A phenylalanine on a helix of the target, an acyltransferase from Enterobacteriaceae, sits at the centre of this binding site. Mostly hydrophobic residues surround it, with arginines toward the edges.

Target sequence: MKKIPWLIRALVYKIFLWNMGGVVYLGRPLYLKGLRYIQFGHKFRIYPHARIEVATDARCKFGDNSAIGDNLHLICERRVIIGNDFLCSSNVFISDTDHSFILDDVPFINQPCVSAETIIGNNVFLGKNVVVLAGARLGNNTVVAANAVVKGHFPDNVMIGGIPAKIIRSL

Starting minibinder, 75 residues: SNMTFAEKLRKLFQQWKAGEMSFDDFAKKVAKLYRKLRKEVKDPKEKFEFFEAAIEMAQELSDENLAKLLEALLQ

Predicted structure:
Amino acid sequence: MKKIPWLIRALVYKIFLWNMGGVVYLGRPLYLKGLRYIQFGHKFRIYPHARIEVATDARCKFGDNSAIGDNLHLICERRVIIGNDFLCSSNVFISDTDHSFILDDVPFINQPCVSAETIIGNNVFLGKNVVVLAGARLGNNTVVAANAVVKGHFPDNVMIGGIPAKIIRSL
Amino acid sequence: SNMTFAEKLRKLFQQWKAGEMSFDDFAKKVAKLYRKLRKEVKDPKEKFEFFEAAIEMAQELSDENLAKLLEALLQ
Repeated sequence: MKKIPWLIRALVYKIFLWNMGGVVYLGRPLYLKGLRYIQFGHKFRIYPHARIEVATDARCKFGDNSAIGDNLHLICERRVIIGNDFLCSSNVFISDTDHSFILDDVPFINQPCVSAETIIGNNVFLGKNVVVLAGARLGNNTVVAANAVVKGHFPDNVMIGGIPAKIIRSL
Repeated sequence: SNMTFAEKLRKLFQQWKAGEMSFDDFAKKVAKLYRKLRKEVKDPKEKFEFFEAAIEMAQELSDENLAKLLEALLQ
């Protein structure tokens, strides 16, 4: 794979944004908002087509040695924390915010968003097309099967999958 | 005028897009502007506005032009 253009992009971006010092490869993104509020660990590498949206004063953190596939969509309104050795396949969605859907006289589009911290531990592998919903907590050494929708809290050392995700087995 | 560094960068970018200078000349001017910003600007807000303009510009550049810009910035 020719990753030279992504290395060059990372070098240019880190000249302008010193908080990107840990970024090694940066595939051409679709949309970036709030990069300065992201803490990048060492050896951060990401494929093209990312859409990353971090709100003012939000906290978004990646530990060391992240490798992220194509088409990441990340939304951080308050806090998204991802540990070391993060392996993320293509087309993954990660968010700490959700739209309200209270059934009353206010249509959904006029209802506010609500946030809940999303925390992903160390050595987590997210399969292709995984959705990590607001408030999700993934323990260390967790594998999330492709197409899973993750909501809620999961312990260390498990494989999870499905919609909604459930523990498939211990690892 | 009393243009900010970010406004100066955006103006240079538009001039290059309009064909008023070569990319090589544009890259040299951006590198000079960046070095001046580093020496003279202490206000975090003004630095931040320049960085946002620079990221917007970089997202629109071809891989070839991005490499040329990097070369100019490292000189």

Every structure and every effect on binding described here is computed, not measured. Each mutant is made from the baseline, the best design so far, and compared with it. All mutations are in the binder.

## Mutant 1: A54Y

What happens when Ala54, in the binder's third helix, becomes tyrosine?

Result: Predicted affinity decreases sharply. Ala54 rests its methyl group against target Phe16, whereas the tyrosine mutant cannot be placed reliably on the target. A phenol ring probably needs more room than this close approach allows.

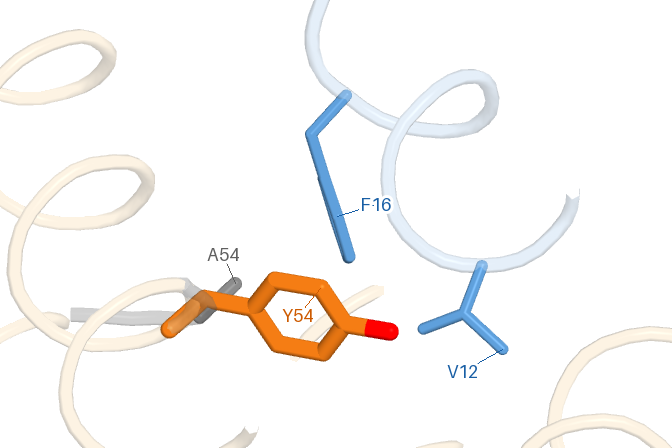
A54Y beside target Val12 and Phe16, with the old side chain in gray, the new one in orange and target residues in blue. Only one of the repeated predictions is pictured each time, with dashes for its possible hydrogen bonds; the text follows the consensus of the predictions, so the two can differ.

## Mutant 2: L66F

How does phenylalanine compare with leucine at position 66, in the fourth helix?

Result: Predicted binding is greatly reduced. Leu66 lies against target Ile8, Arg9 and Val12, and no dependable complex emerges with phenylalanine. Both side chains are hydrophobic, so the ring's size and rigidity are the likely problem.

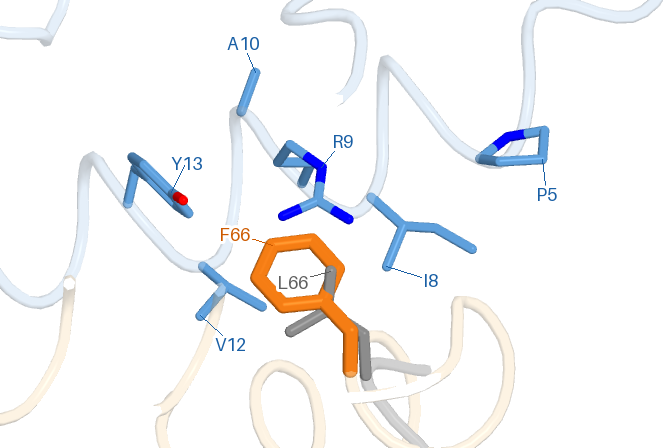
L66F overlaid on the baseline pose, with target Pro5, Ile8, Arg9, Ala10, Val12 and Tyr13.

## Mutant 3: D63L

What is the effect of exchanging the fourth helix's acidic Asp63 for leucine?

Result: The mutation is predicted to be very harmful. Asp63 touches target Pro5 and forms a salt bridge with target Arg9. Leucine is similar in shape but uncharged, and losing that pairing may explain why the mutant's position on the target becomes uncertain.

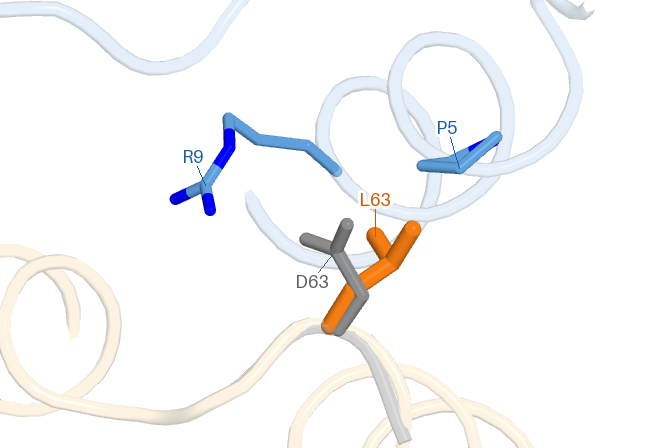
D63L overlaid on the baseline pose, with target Pro5 and Arg9.

## Mutant 4: I55F

How does the design respond to phenylalanine in place of Ile55, in the third helix?

Result: Predicted affinity decreases steeply. Ile55 contacts target Tyr13 and Leu17, while the mutant has no trustworthy binding arrangement. This hydrophobic patch seems to accommodate a compact, branched side chain more readily than an aromatic ring.

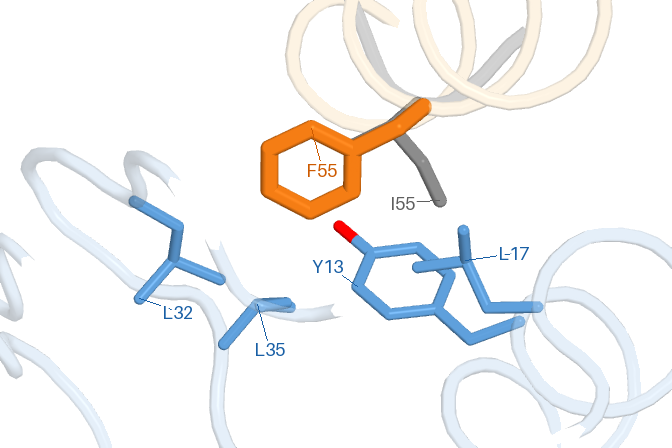
I55F with target Tyr13, Leu17, Leu32 and Leu35.

## Mutant 5: A58L

What follows when Ala58, a turn further along the third helix, becomes leucine?

Result: Predicted binding is greatly improved. Ala58 touches target Tyr13 and makes a backbone hydrogen bond to target Arg9. Leucine gives up that bond but reaches across target Val12, Tyr13 and Phe16, probably filling hydrophobic space that alanine leaves empty.

Its neighbours adjust too. Binder Ile55 trades target Tyr13 for Leu32 and Leu35, and binder Gln59 exchanges its backbone hydrogen bond to target Arg28 for a bond to the backbone of target Leu32. A58L joins the baseline.

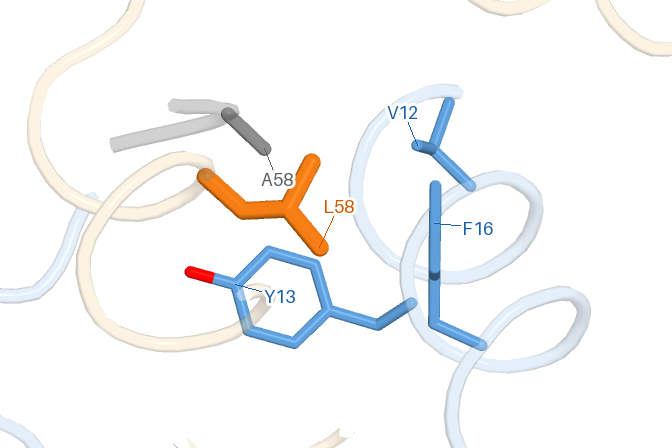
A58L with target Val12, Tyr13 and Phe16.

## Mutant 6: Q59H

What does histidine do in place of the third helix's Gln59?

Result: Predicted affinity decreases. Gln59 lies against target Tyr31 and Leu32, hydrogen-bonds to the Leu32 backbone, and bonds through its own backbone to target Tyr13. Histidine contacts target Leu30 instead, and binder Ile55 loses target Leu32 and Leu35. New backbone hydrogen bonds from binder Leu58 and Glu60 apparently do not compensate, so Gln59 stays.

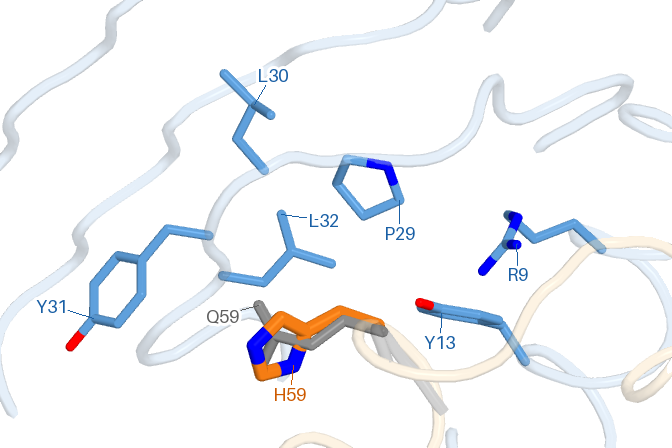
Q59H with target Arg9, Tyr13 and Pro29 through Leu32.

## Mutant 7: L70V

What comes of shortening Leu70, in the fourth helix, to valine?

Result: Predicted binding is strongly reduced. Both side chains touch target Val12, so the contacts do not explain the loss. Valine's shorter reach or lower helix propensity may contribute.

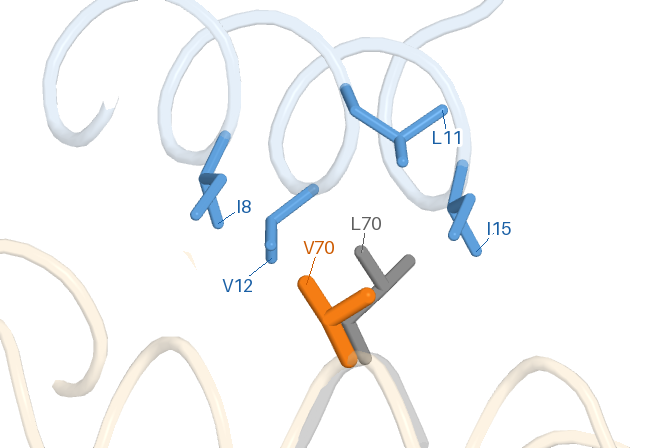
L70V with target Ile8, Leu11, Val12 and Ile15.

## Mutant 8: A54L

How does position 54 respond to leucine, an aliphatic replacement for alanine?

Result: The mutation is predicted to be harmful. Leu54 still meets target Phe16, but binder Phe50 and Leu58 lose contact with that ring, and binder Tyr34 no longer leans on target Ile15. Binder Gln59 gains a backbone hydrogen bond to target Arg28. Together with A54Y, this suggests that a larger residue here crowds its neighbours away from the target.

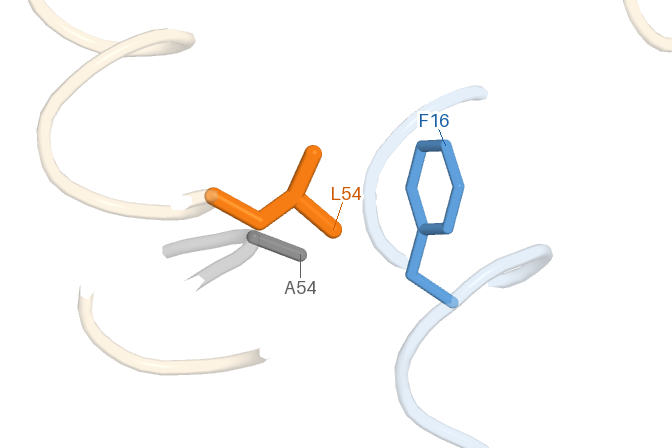
A54L with target Phe16.

## Mutant 9: D63L

What does D63L do now that the baseline carries Leu58?

Result: Predicted affinity again decreases sharply. Baseline Asp63 still contacts target Pro5 and pairs with target Arg9, and the leucine mutant again lacks a reliable placement. The added hydrophobic contact at position 58 does not appear to make the salt bridge dispensable.

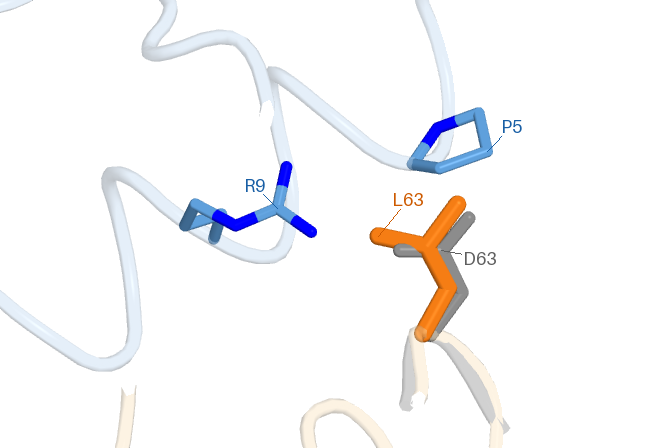
D63L superimposed on the baseline pose, beside target Pro5 and Arg9.

## Mutant 10: I55V

What happens when Ile55 is trimmed to valine?

Result: Predicted affinity increases. Valine touches target Leu17, Leu32 and Leu35 just as isoleucine does, so the contacts alone give no reason. A tight space would fit both this outcome and that of I55F, although that mutant comes from an earlier baseline. The baseline becomes I55V/A58L.

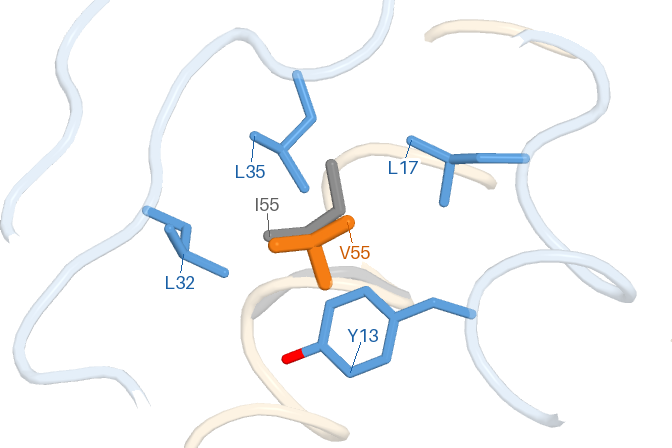
I55V with target Tyr13, Leu17, Leu32 and Leu35.

## Mutant 11: L74K

How does lysine fare in place of Leu74, near the end of the fourth helix?

Result: Predicted binding is reduced. Leu74 only grazes target Ile15, and lysine makes no lasting contact with the target. Even this marginal leucine may help to cover the hydrophobic edge of the site, or to support the binder's own fold.

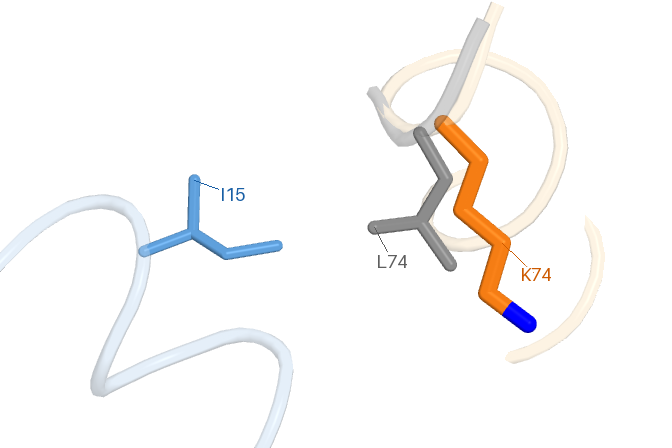
L74K with target Ile15.

## Mutant 12: F48G

What is the effect of removing the side chain of Phe48, early in the third helix?

Result: F48G is predicted to be helpful. Phe48 lies against target Arg36, whereas glycine only brushes that residue and target Trp18. Binder Glu52 now forms a salt bridge with Arg36, suggesting that the ring obstructs a more favorable pairing. The baseline becomes F48G/I55V/A58L.

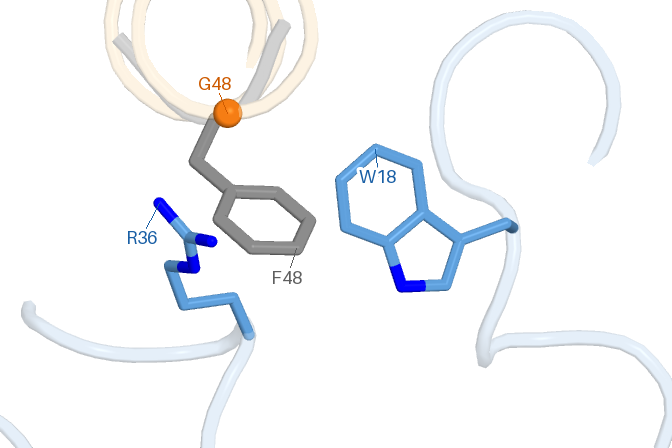
F48G with target Trp18 and Arg36.

## Mutant 13: Q59Y

How does tyrosine compare with glutamine at position 59?

Result: Predicted binding is essentially unchanged. Tyrosine keeps the backbone hydrogen bond to target Tyr13 and loses the bond to the backbone of target Leu32, but spreads across target Pro29, Leu30, Tyr31 and Leu32. Binder Leu58 also gains a backbone hydrogen bond to target Arg9. Broader packing plausibly offsets the lost bond, as histidine's narrower contact does not. The baseline keeps Gln59.

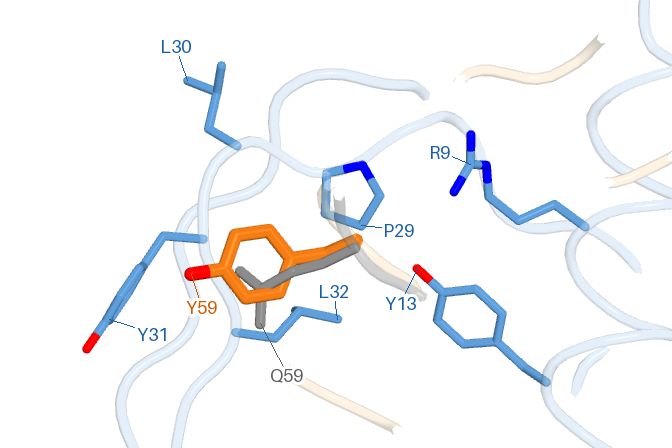
Q59Y with target Arg9, Tyr13 and Pro29 through Leu32.

## Mutant 14: G48V

What follows when Gly48 becomes valine?

Result: Predicted affinity decreases. Valine presses against target Arg36, which glycine hardly reaches, while binder Val55 loses target Leu35 and binder Met57 loses target Phe16. Since glycine also outranks phenylalanine, bulk beside Arg36 may interfere with how the third helix settles. Gly48 stays.

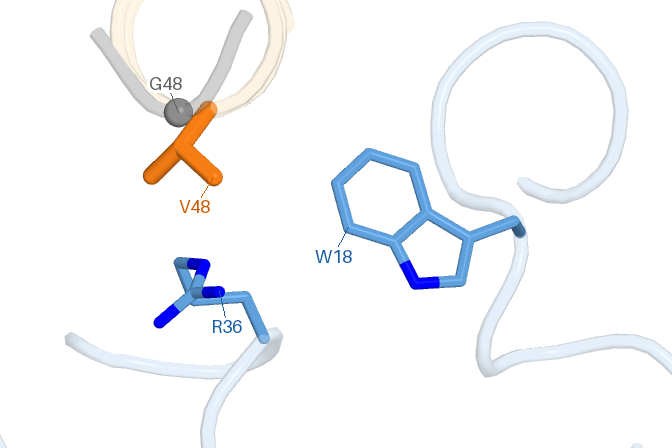
G48V with target Trp18 and Arg36.

## Mutant 15: L58Y

What does tyrosine do in place of Leu58?

Result: Predicted binding is greatly reduced. In this baseline, Leu58 contacts target Tyr13, Phe16 and Leu17. Tyrosine swaps Leu17 for target Val12 and adds a backbone hydrogen bond to target Arg9.

Elsewhere, binder Val30, Phe51 and Val55 lose target Phe16, Trp18 and Leu17, respectively, while binder Leu61 and Ala67 gain target Arg28 and Ile8. The larger, more polar side chain seems to shift the binder off the hydrophobic centre, so Leu58 is retained.

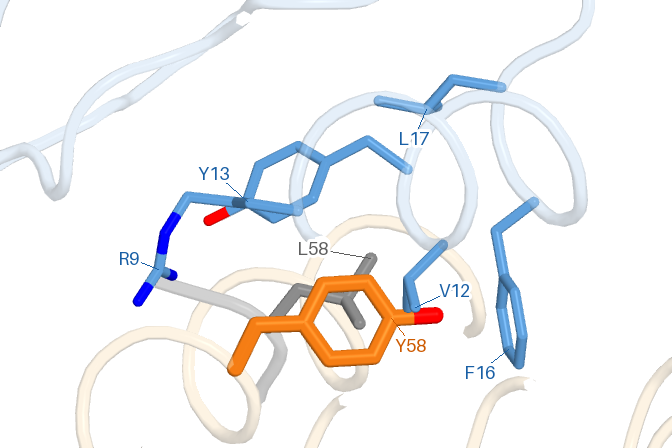
L58Y with target Arg9, Val12, Tyr13, Phe16 and Leu17.

## What the target wants

The best design of the series is F48G/I55V/A58L. Its predicted binding is greatly improved over the start, and its interface is modelled with confidence.

Final sequence: SNMTFAEKLRKLFQQWKAGEMSFDDFAKKVAKLYRKLRKEVKDPKEKGEFFEAAVEMLQELSDENLAKLLEALLQ

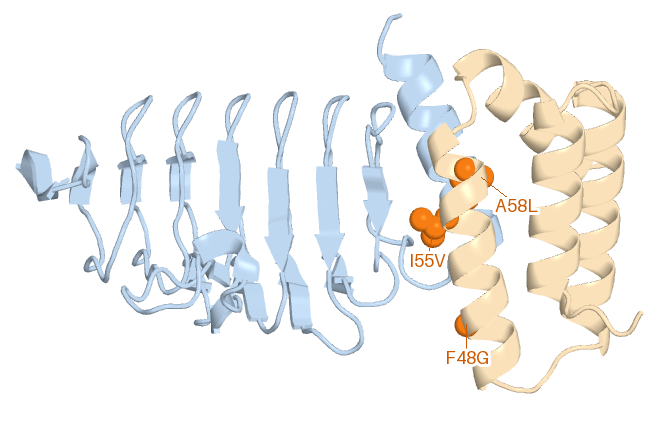
The whole final complex, with the target in pale blue, the binder in pale orange and the F48G/I55V/A58L changes as orange spheres.

The predictions favor a closely fitted hydrophobic surface around target Phe16, supplied by binder Val30, Tyr34, Phe50, Ala54, Met57, Leu58, Leu69 and Leu73. Size matters throughout this face of the binder. Position 58 prefers leucine to both alanine and tyrosine, position 54 does best with alanine, and position 55 favors compact valine against target Leu17 and Leu35. Along the fourth helix, leucine is preferred at 66 and 70, facing target Val12, and at the peripheral position 74.

At the rim, the predictions favor acidic partners for target arginines: binder Asp63 for Arg9, and binder Glu52 for Arg36, with glycine at 48 apparently leaving room. Binder position 59 can meet the strand around target Leu32 with either a hydrogen-bonding glutamine or a broadly packing tyrosine.

The binder changes predicted to be harmful, and so best avoided, are added bulk at 48 or 54, the aromatic replacements tried at 55, 58 and 66, histidine at 59, valine at 70, lysine at 74, and leucine in place of the acid at 63.